# Nanobody substitutions against a dinitrogenase iron-molybdenum cofactor biosynthesis protein

The nanobody covers the end of a helix, the loop after it and a nearby strand on its target, a dinitrogenase iron-molybdenum cofactor biosynthesis protein (possibly a single domain of it). All structures and outcomes here are computed predictions for the interface, not measurements.

Target sequence: MRVCVPTTDDAGLDAELSEHFGRAPFYTIADTETDAVETVENESDHRGGTKLPPTFVADLDVDAVIVTDIGRRSATRFAQRDIEMYQASSGTVADLRDRFADGALHQLDVDDAHDHSHRGENHDH

Starting nanobody: QVQLQESGGGLVQPGGSLRLSCAASGSISSLDFIGWYRQPPGKQREWVATITKKGRLLYADSVKGRFAISRDNAKNTVYLQMNDLKPEDTAVYYCNARKGRSLSWGQGTQVTVSS

In silico complex, binder last:
Amino acid sequence: MRVCVPTTDDAGLDAELSEHFGRAPFYTIADTETDAVETVENESDHRGGTKLPPTFVADLDVDAVIVTDIGRRSATRFAQRDIEMYQASSGTVADLRDRFADGALHQLDVDDAHDHSHRGENHDH
Amino acid sequence: QVQLQESGGGLVQPGGSLRLSCAASGSISSLDFIGWYRQPPGKQREWVATITKKGRLLYADSVKGRFAISRDNAKNTVYLQMNDLKPEDTAVYYCNARKGRSLSWGQGTQVTVSS
């Protein structure tokens, strides 16, 4: 499965989870079956593009996203695309990929995301 | 897609024990993982315990030392032994499993820890 992690840099499997989903400088995509990794610059509308961040990420053909928090609009767009959503507070891409593969992450859905996204995070862009 | 059915929930006093069962419609030895989540009242669904594909047992910090996950491959059944139960363990407990891209959930069983 292809798993997207918003990251603070382009260090691939060693990159760390960003606190920001929509304004993260990079999105890093890991594969649960291999050591394959792909990093893209965030070119969503927050960073000079025309797509909203969840649409930008969904167009990367990912199966799941791992975030610290997520706004209801972004969660709704991921749910519409059948993209699974998971929560973590920190970690490298490699660690988070392995926890995802083991089913050892808190899962989010649209109803949960709106209750947990009001804590001052910028989640609606 | 595997079908999952939980049982064994109920009302128990603090300090008590319950054993939950999750019956699968097919072989559990071929799954990528099988485990338990719970949803406390008014909260998000949270991870509790997992048996990985390699047979490793993983636990959330909040339940380590009190809960034990196990399986019986011949019966295609996974168990959650819950000991020293606390009011904060009150939740609907869900079994889940993954095979490939397929993520399956049971319908849940209520556990209530109350005096």

Numbering runs sequentially along each chain and follows no antibody scheme. Every substitution is in the binder, and each variant is built on and compared with the incumbent, the best design so far.

## Leu58Tyr

Leu58Tyr, in CDR2, raises computed binding. Leucine only rests against target Asp102, whereas tyrosine also hydrogen-bonds to it and reaches target Ala104. A broad ring with a hydroxyl plausibly suits this partly polar site. Binder Tyr37 also trades its hydrogen bond to the backbone of target Gly103 for one to that of Gln107. This variant becomes the incumbent.

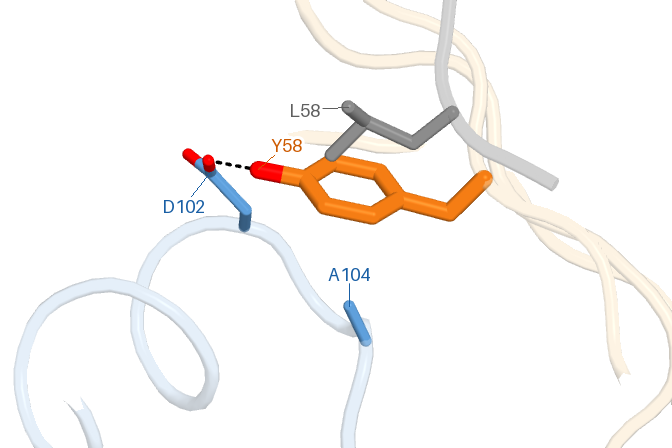
Leu58Tyr beside target Asp102 and Ala104, with the old side chain gray, the new one orange and target residues blue. Each close-up shows one of several predicted models, with close polar atoms joined by dashes; some don't hold up in repeat predictions, and the text doesn't count them.

## Phe33Met, Thr52Val and Arg101Ser

With Phe33Met in CDR1, Thr52Val in CDR2 and Arg101Ser in CDR3, predicted affinity is far lower, and no reliable complex emerges. In the incumbent, Phe33 covers target Asp102 and Gly103, Thr52 touches target Asp102, and Arg101 meets target Met1 and pairs with Asp63. A ring, a hydroxyl and a positive charge disappear together, so their effects cannot be separated.

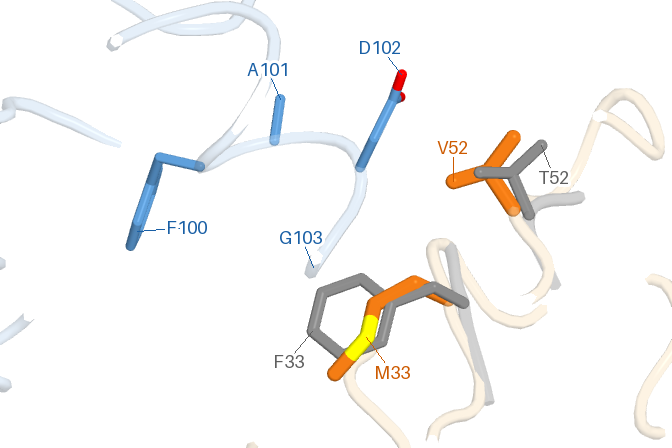
Phe33Met and Thr52Val, overlaid on the earlier pose near target Phe100 to Gly103.

## Phe33Tyr, Arg56Lys and Arg101Lys

The combination of Phe33Tyr in CDR1, Arg56Lys in CDR2 and Arg101Lys in CDR3 comes out ahead in the prediction. Tyr33 keeps the ring against target Asp102 and Gly103 and extends to Ala101. Lys56, like the arginine, only grazes target Asp102. Lys101 gives up target Met1 but keeps the salt bridge to Asp63 and lies against that residue. Wider coverage of the helix end may help, although no substitution is isolated. All three carry forward in the new incumbent.

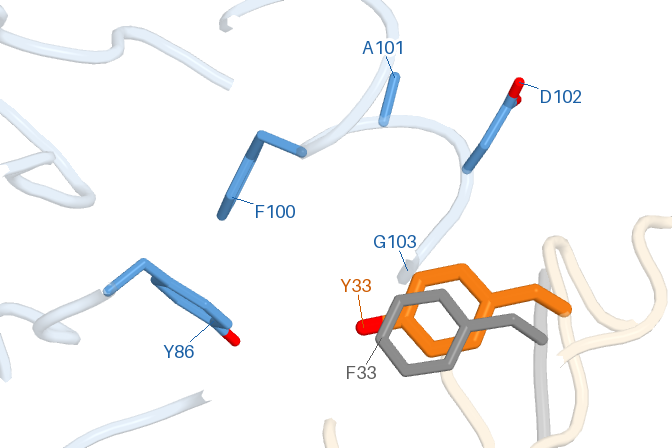
Phe33Tyr with target Tyr86 and Phe100 to Gly103.

## Tyr58Ile

Computed binding goes down with Tyr58Ile in CDR2. Isoleucine still touches target Asp102 but loses the hydrogen bond to it and the contact with Ala104. Neighbouring contacts shift too, with binder Tyr37 releasing the backbone of target Gln107. As with leucine, an aliphatic side chain seems to offer too little here, and Tyr58 stays.

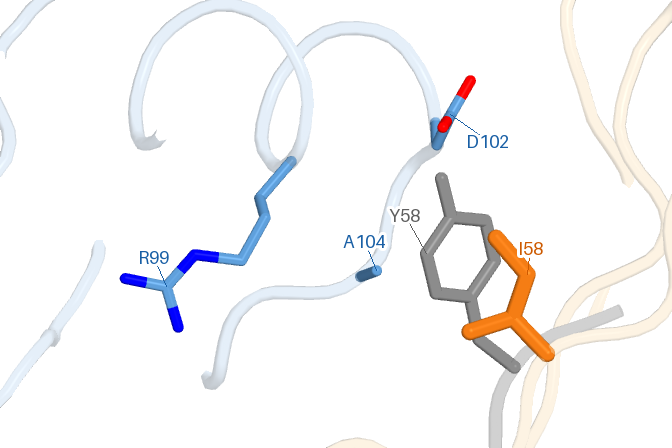
Tyr58Ile near target Arg99, Asp102 and Ala104.

## Asp32Asn

Asp32Asn, in CDR1, leaves predicted affinity about the same. Neither side chain holds a steady contact with the target, which probably explains why removing the charge matters little. The incumbent stands.

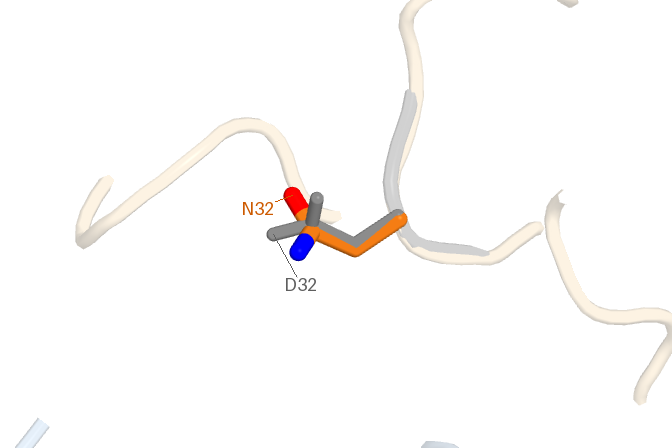
Asp32Asn, with no target residue near enough to draw.

## Thr50Ala, Thr52Val and Gly100Ala

The calculation strongly disfavors Thr50Ala and Thr52Val in CDR2 together with Gly100Ala in CDR3, and the binder's placement becomes uncertain. Thr50 normally hydrogen-bonds to the backbone of target Gly103, which an alanine side chain cannot do. Valine removes the hydroxyl beside target Asp102, and Ala100 adds a methyl group where glycine skims target Met1. Any of these could contribute, and none is kept.

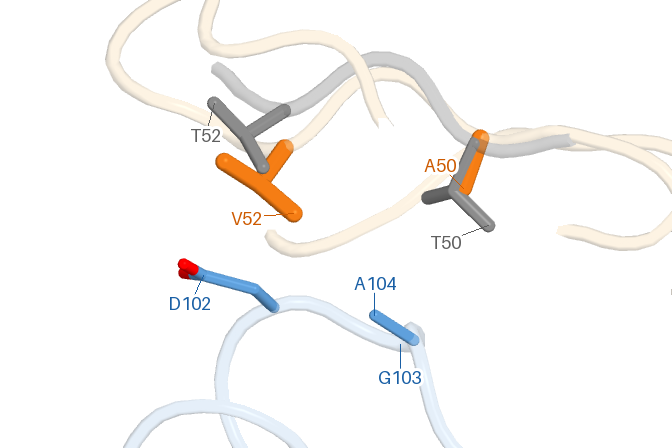
Thr52Val and Thr50Ala, superimposed on the earlier pose beside target Asp102, Gly103 and Ala104.

## Thr52Lys

Thr52Lys, in CDR2, falls far behind in the prediction. Lysine keeps the contact with target Asp102 and even adds a salt bridge, while binder Thr50 gains a hydrogen bond to that residue's backbone. Along the target loop, however, binder Thr50 no longer lies snugly against Gly103, binder Trp47 leaves His106, and binder Tyr37 loses its hydrogen bond to Gln107. The long side chain may unseat the binder from the loop, at a cost the new charge pair does not repay.

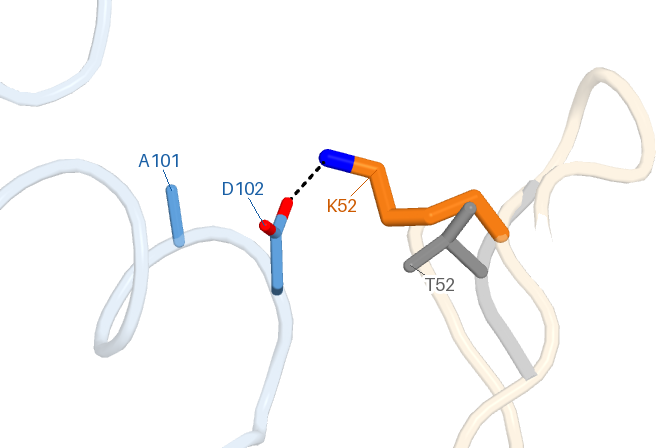
Thr52Lys next to target Ala101 and Asp102.

## Tyr33Thr, Thr50Ser and Arg98Glu

Predicted affinity drops sharply with Tyr33Thr in CDR1, Thr50Ser in CDR2 and Arg98Glu in CDR3. No dependable binding mode is found. The incumbent's Arg98 touches target Met1, forms a salt bridge with Glu84 and hydrogen-bonds to Tyr86, so glutamate would bring like charges together. The variant also removes the ring over the helix end and a methyl group beside target Gly103, leaving the cause unresolved.

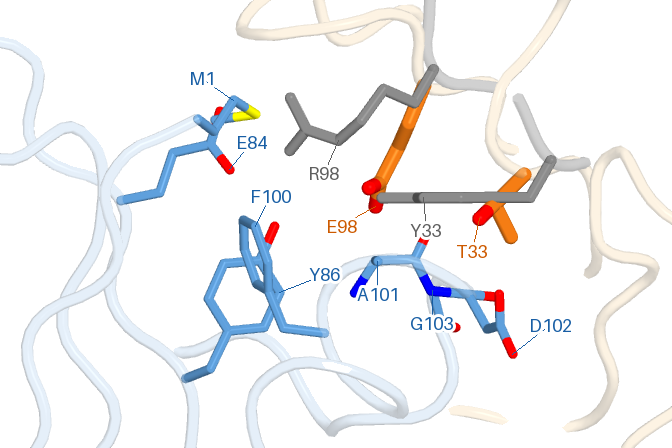
Tyr33Thr and Arg98Glu, laid onto the earlier pose with target Met1, Glu84, Tyr86 and Phe100 to Gly103.

## Ile34Val

Computed binding is essentially unchanged by Ile34Val in CDR1. Neither residue engages the target consistently, and the smaller side chain appears to be tolerated. Ile34 is retained.

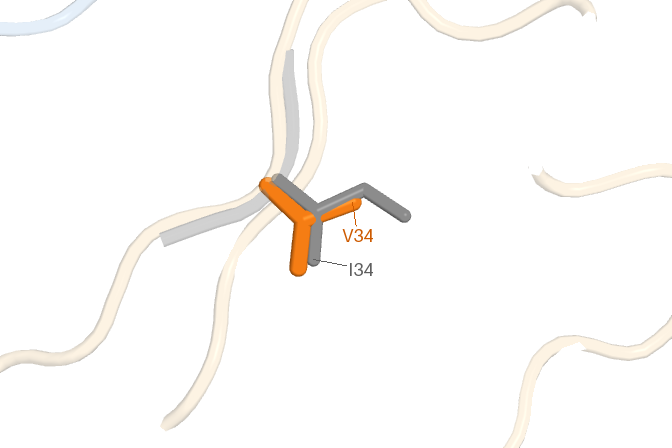
Ile34Val, with no target residue within drawing range.

## Tyr33Glu, Thr52Lys and Gly100Ser

Tyr33Glu in CDR1, Thr52Lys in CDR2 and Gly100Ser in CDR3 send computed binding far down, and the complex cannot be modelled with confidence. Glutamate replaces the ring with a negative charge near target Asp102, while serine enlarges a position at the edge of target Met1. Thr52Lys is strongly disfavored on its own, so the result says little about the other two.

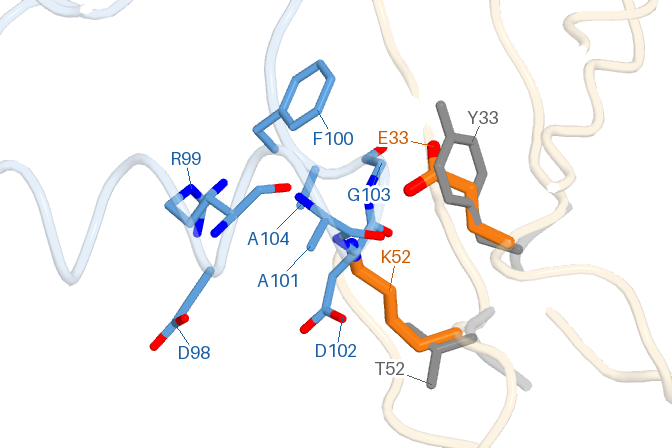
Tyr33Glu and Thr52Lys, placed on the earlier pose beside target Asp98 to Ala104.

## Asp32Asn, Ile34Val and Ser102Ala

Asp32Asn and Ile34Val in CDR1, joined by Ser102Ala in CDR3, come out level with the incumbent in the prediction. None of these positions has a lasting target contact before or after, consistent with the neutral single substitutions in CDR1. The variant is not adopted.

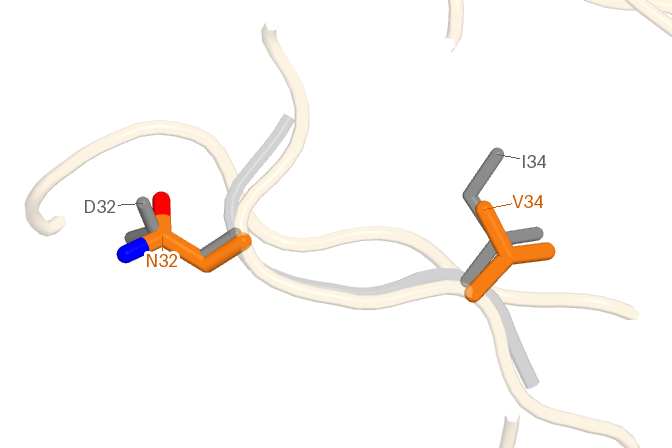
Asp32Asn and Ile34Val, with no target residue close enough to show.

## Tyr33Asn, Arg98Leu and Leu103Phe

For Tyr33Asn in CDR1 with Arg98Leu and Leu103Phe in CDR3, predicted affinity is much lower, and the docking is unreliable. Asparagine offers less surface than tyrosine to target Ala101, Asp102 and Gly103. Leu98 cannot reproduce the arginine's polar bonds to target Glu84 and Tyr86, and Phe103 adds bulk where leucine only brushes those residues and target Gln107. Their separate effects are unknown.

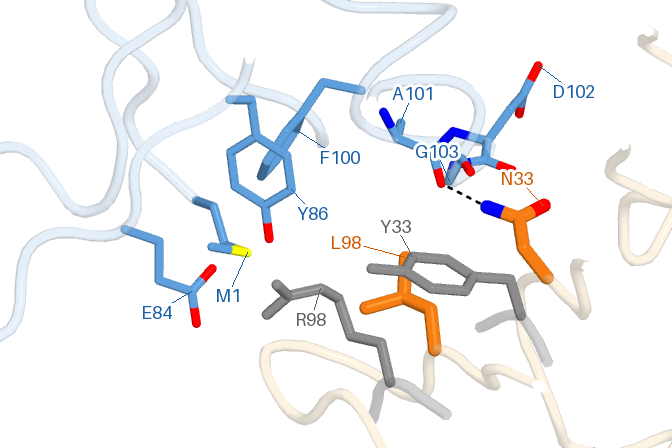
Tyr33Asn and Arg98Leu with target Met1, Glu84, Tyr86 and Phe100 to Gly103.

## Ser102Ala

On its own, Ser102Ala in CDR3 makes no appreciable difference to computed binding. Serine and alanine both lack a steady target contact, so the hydroxyl appears dispensable. The incumbent is unchanged.

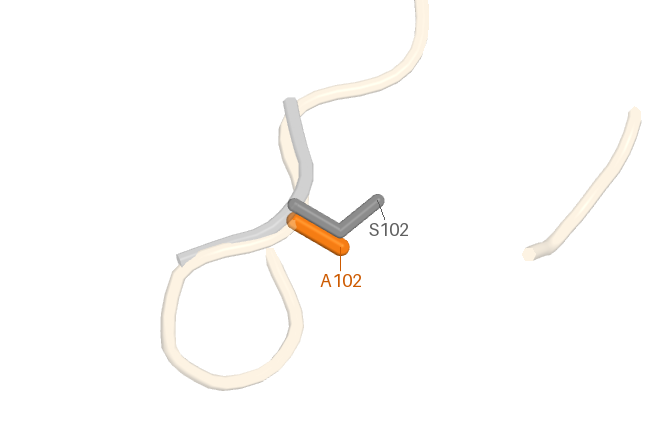
Ser102Ala, with no target residue near enough to appear.

## Leu103Glu

Leu103Glu, in CDR3, is disfavored by the calculation. Leucine makes only light contact with target Glu84, Tyr86 and Gln107. Glutamate gains a hydrogen bond to target Gln107 but puts its negative charge close to target Glu84. Repulsion probably outweighs the new bond, and Leu103 stays.

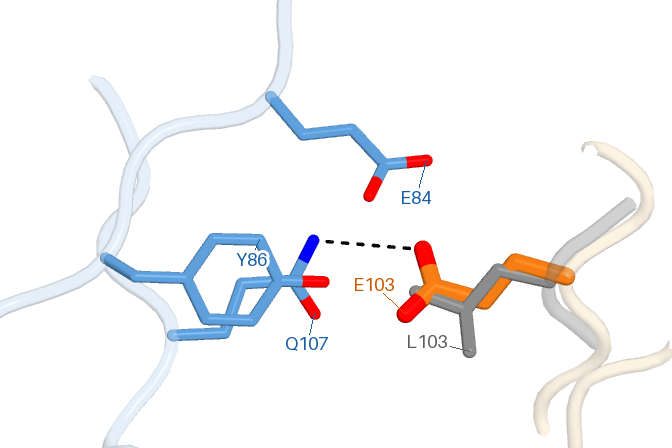
Leu103Glu among target Glu84, Tyr86 and Gln107.

## Thr50Ser, Gly100Asn and Leu103Tyr

Thr50Ser in CDR2, with Gly100Asn and Leu103Tyr in CDR3, finishes far behind in the prediction. Ser50 keeps the hydrogen bond to target Gly103 but loses the close fit against it, and Asn100 still only skims target Met1. Tyr103 hydrogen-bonds to target Glu84 and Tyr86, yet binder Arg98 loses its salt bridge to Glu84 and gains a bond to the backbone of target Ala101. Contacts with target Ala101 by binder Tyr33 and with target His106 by binder Trp47 also lapse. Tyr103 may compete with Arg98 for the strand, though the loss cannot be assigned to one substitution.

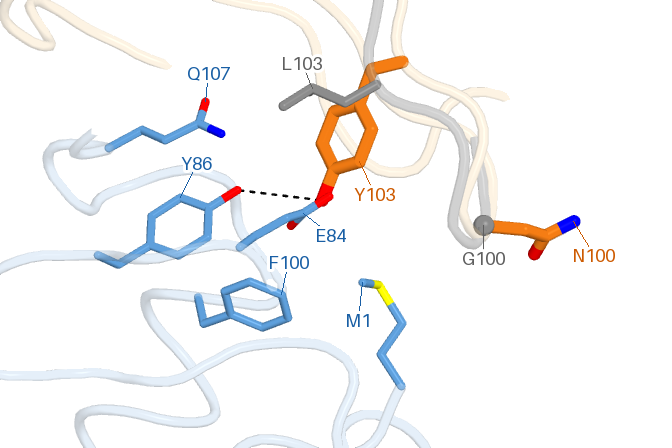
Leu103Tyr and Gly100Asn near target Met1, Glu84, Tyr86, Phe100 and Gln107.

## Tyr33Trp, Tyr58Ser and Arg98Gly

Computed binding falls steeply with Tyr33Trp in CDR1, Tyr58Ser in CDR2 and Arg98Gly in CDR3, and no trustworthy arrangement is found. Serine is probably too short to span target Asp102 and Ala104, and glycine removes the side chain that holds target Glu84 and Tyr86. Against those changes, it is unclear whether the larger Trp33 ring fits the helix end.

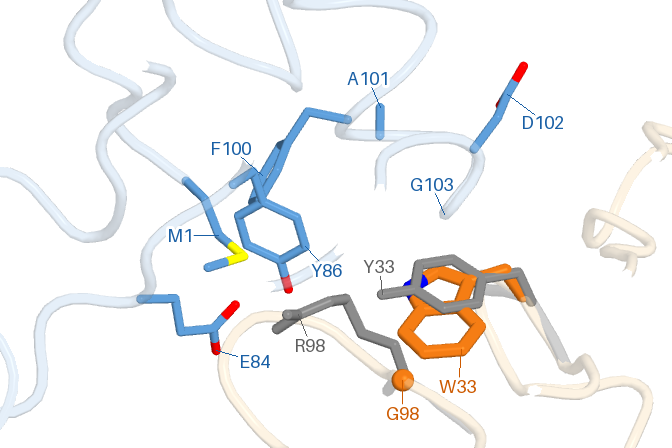
Tyr33Trp and Arg98Gly, overlaid on the earlier pose with target Met1, Glu84, Tyr86 and Phe100 to Gly103.

## Thr52Glu, Lys56Leu and Arg98Gln

The calculation heavily disfavors Thr52Glu and Lys56Leu in CDR2 combined with Arg98Gln in CDR3, leaving the binder's position undetermined. Glu52 would put an acid beside target Asp102, and Leu56 removes a positive charge from its fringe. Gln98 can donate hydrogen bonds but cannot form a salt bridge with target Glu84. Poorer charge matching is a plausible, untested explanation.

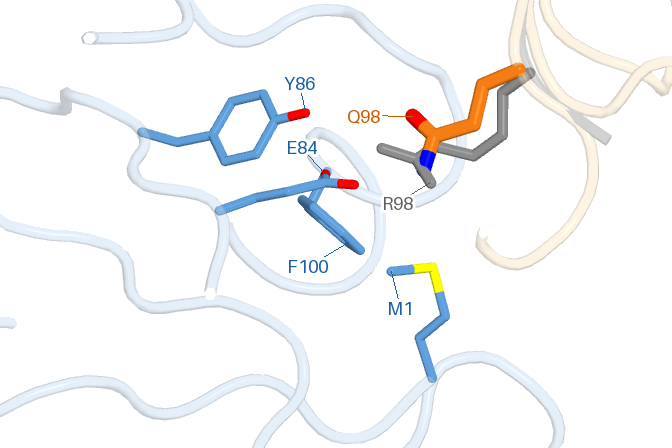
Arg98Gln, superimposed on the earlier pose near target Met1, Glu84, Tyr86 and Phe100.

## The final design and the target's preferences

The best design carries Phe33Tyr, Arg56Lys, Leu58Tyr and Arg101Lys. Its predicted affinity is far higher than that of the starting nanobody, and its interface is modelled with confidence.

Final nanobody: QVQLQESGGGLVQPGGSLRLSCAASGSISSLDYIGWYRQPPGKQREWVATITKKGKLYYADSVKGRFAISRDNAKNTVYLQMNDLKPEDTAVYYCNARKGKSLSWGQGTQVTVSS

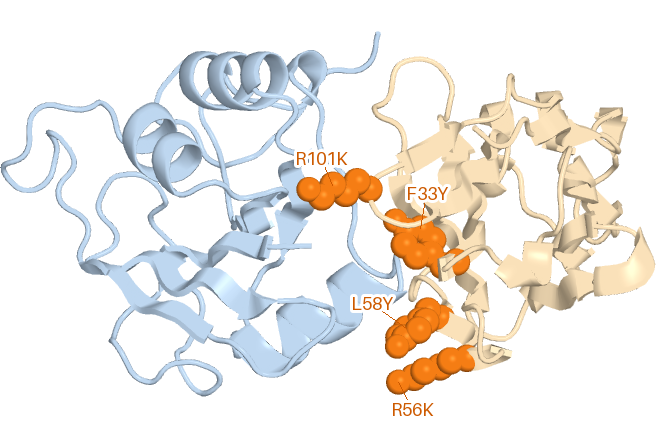
The whole final complex, with the target pale blue, the binder pale orange and side chains that differ from the start as orange spheres.

The predictions favor a close fit along target Ala101 to Gln107. At binder position 58 they favor tyrosine, which hydrogen-bonds to target Asp102 and covers Ala104, over leucine or isoleucine. They also support an aromatic ring at binder 33 and compact threonines at 50 and 52, although the evidence for 33 and 50 comes only from combined substitutions. Framework Tyr37 and Trp47, never varied, hydrogen-bond to the target loop's backbone.

In CDR3, the favored designs have Arg98 facing target Glu84 and Tyr86, and a positive side chain at 101 facing target Asp63. Neither position is tested alone. Binder positions 32, 34 and 102 tolerate the conservative changes tried, without predicted gain. The calculations argue against lysine at binder 52, an acid at binder 103, and new polar bonds that come at the expense of the existing hold on the target's loop and strand.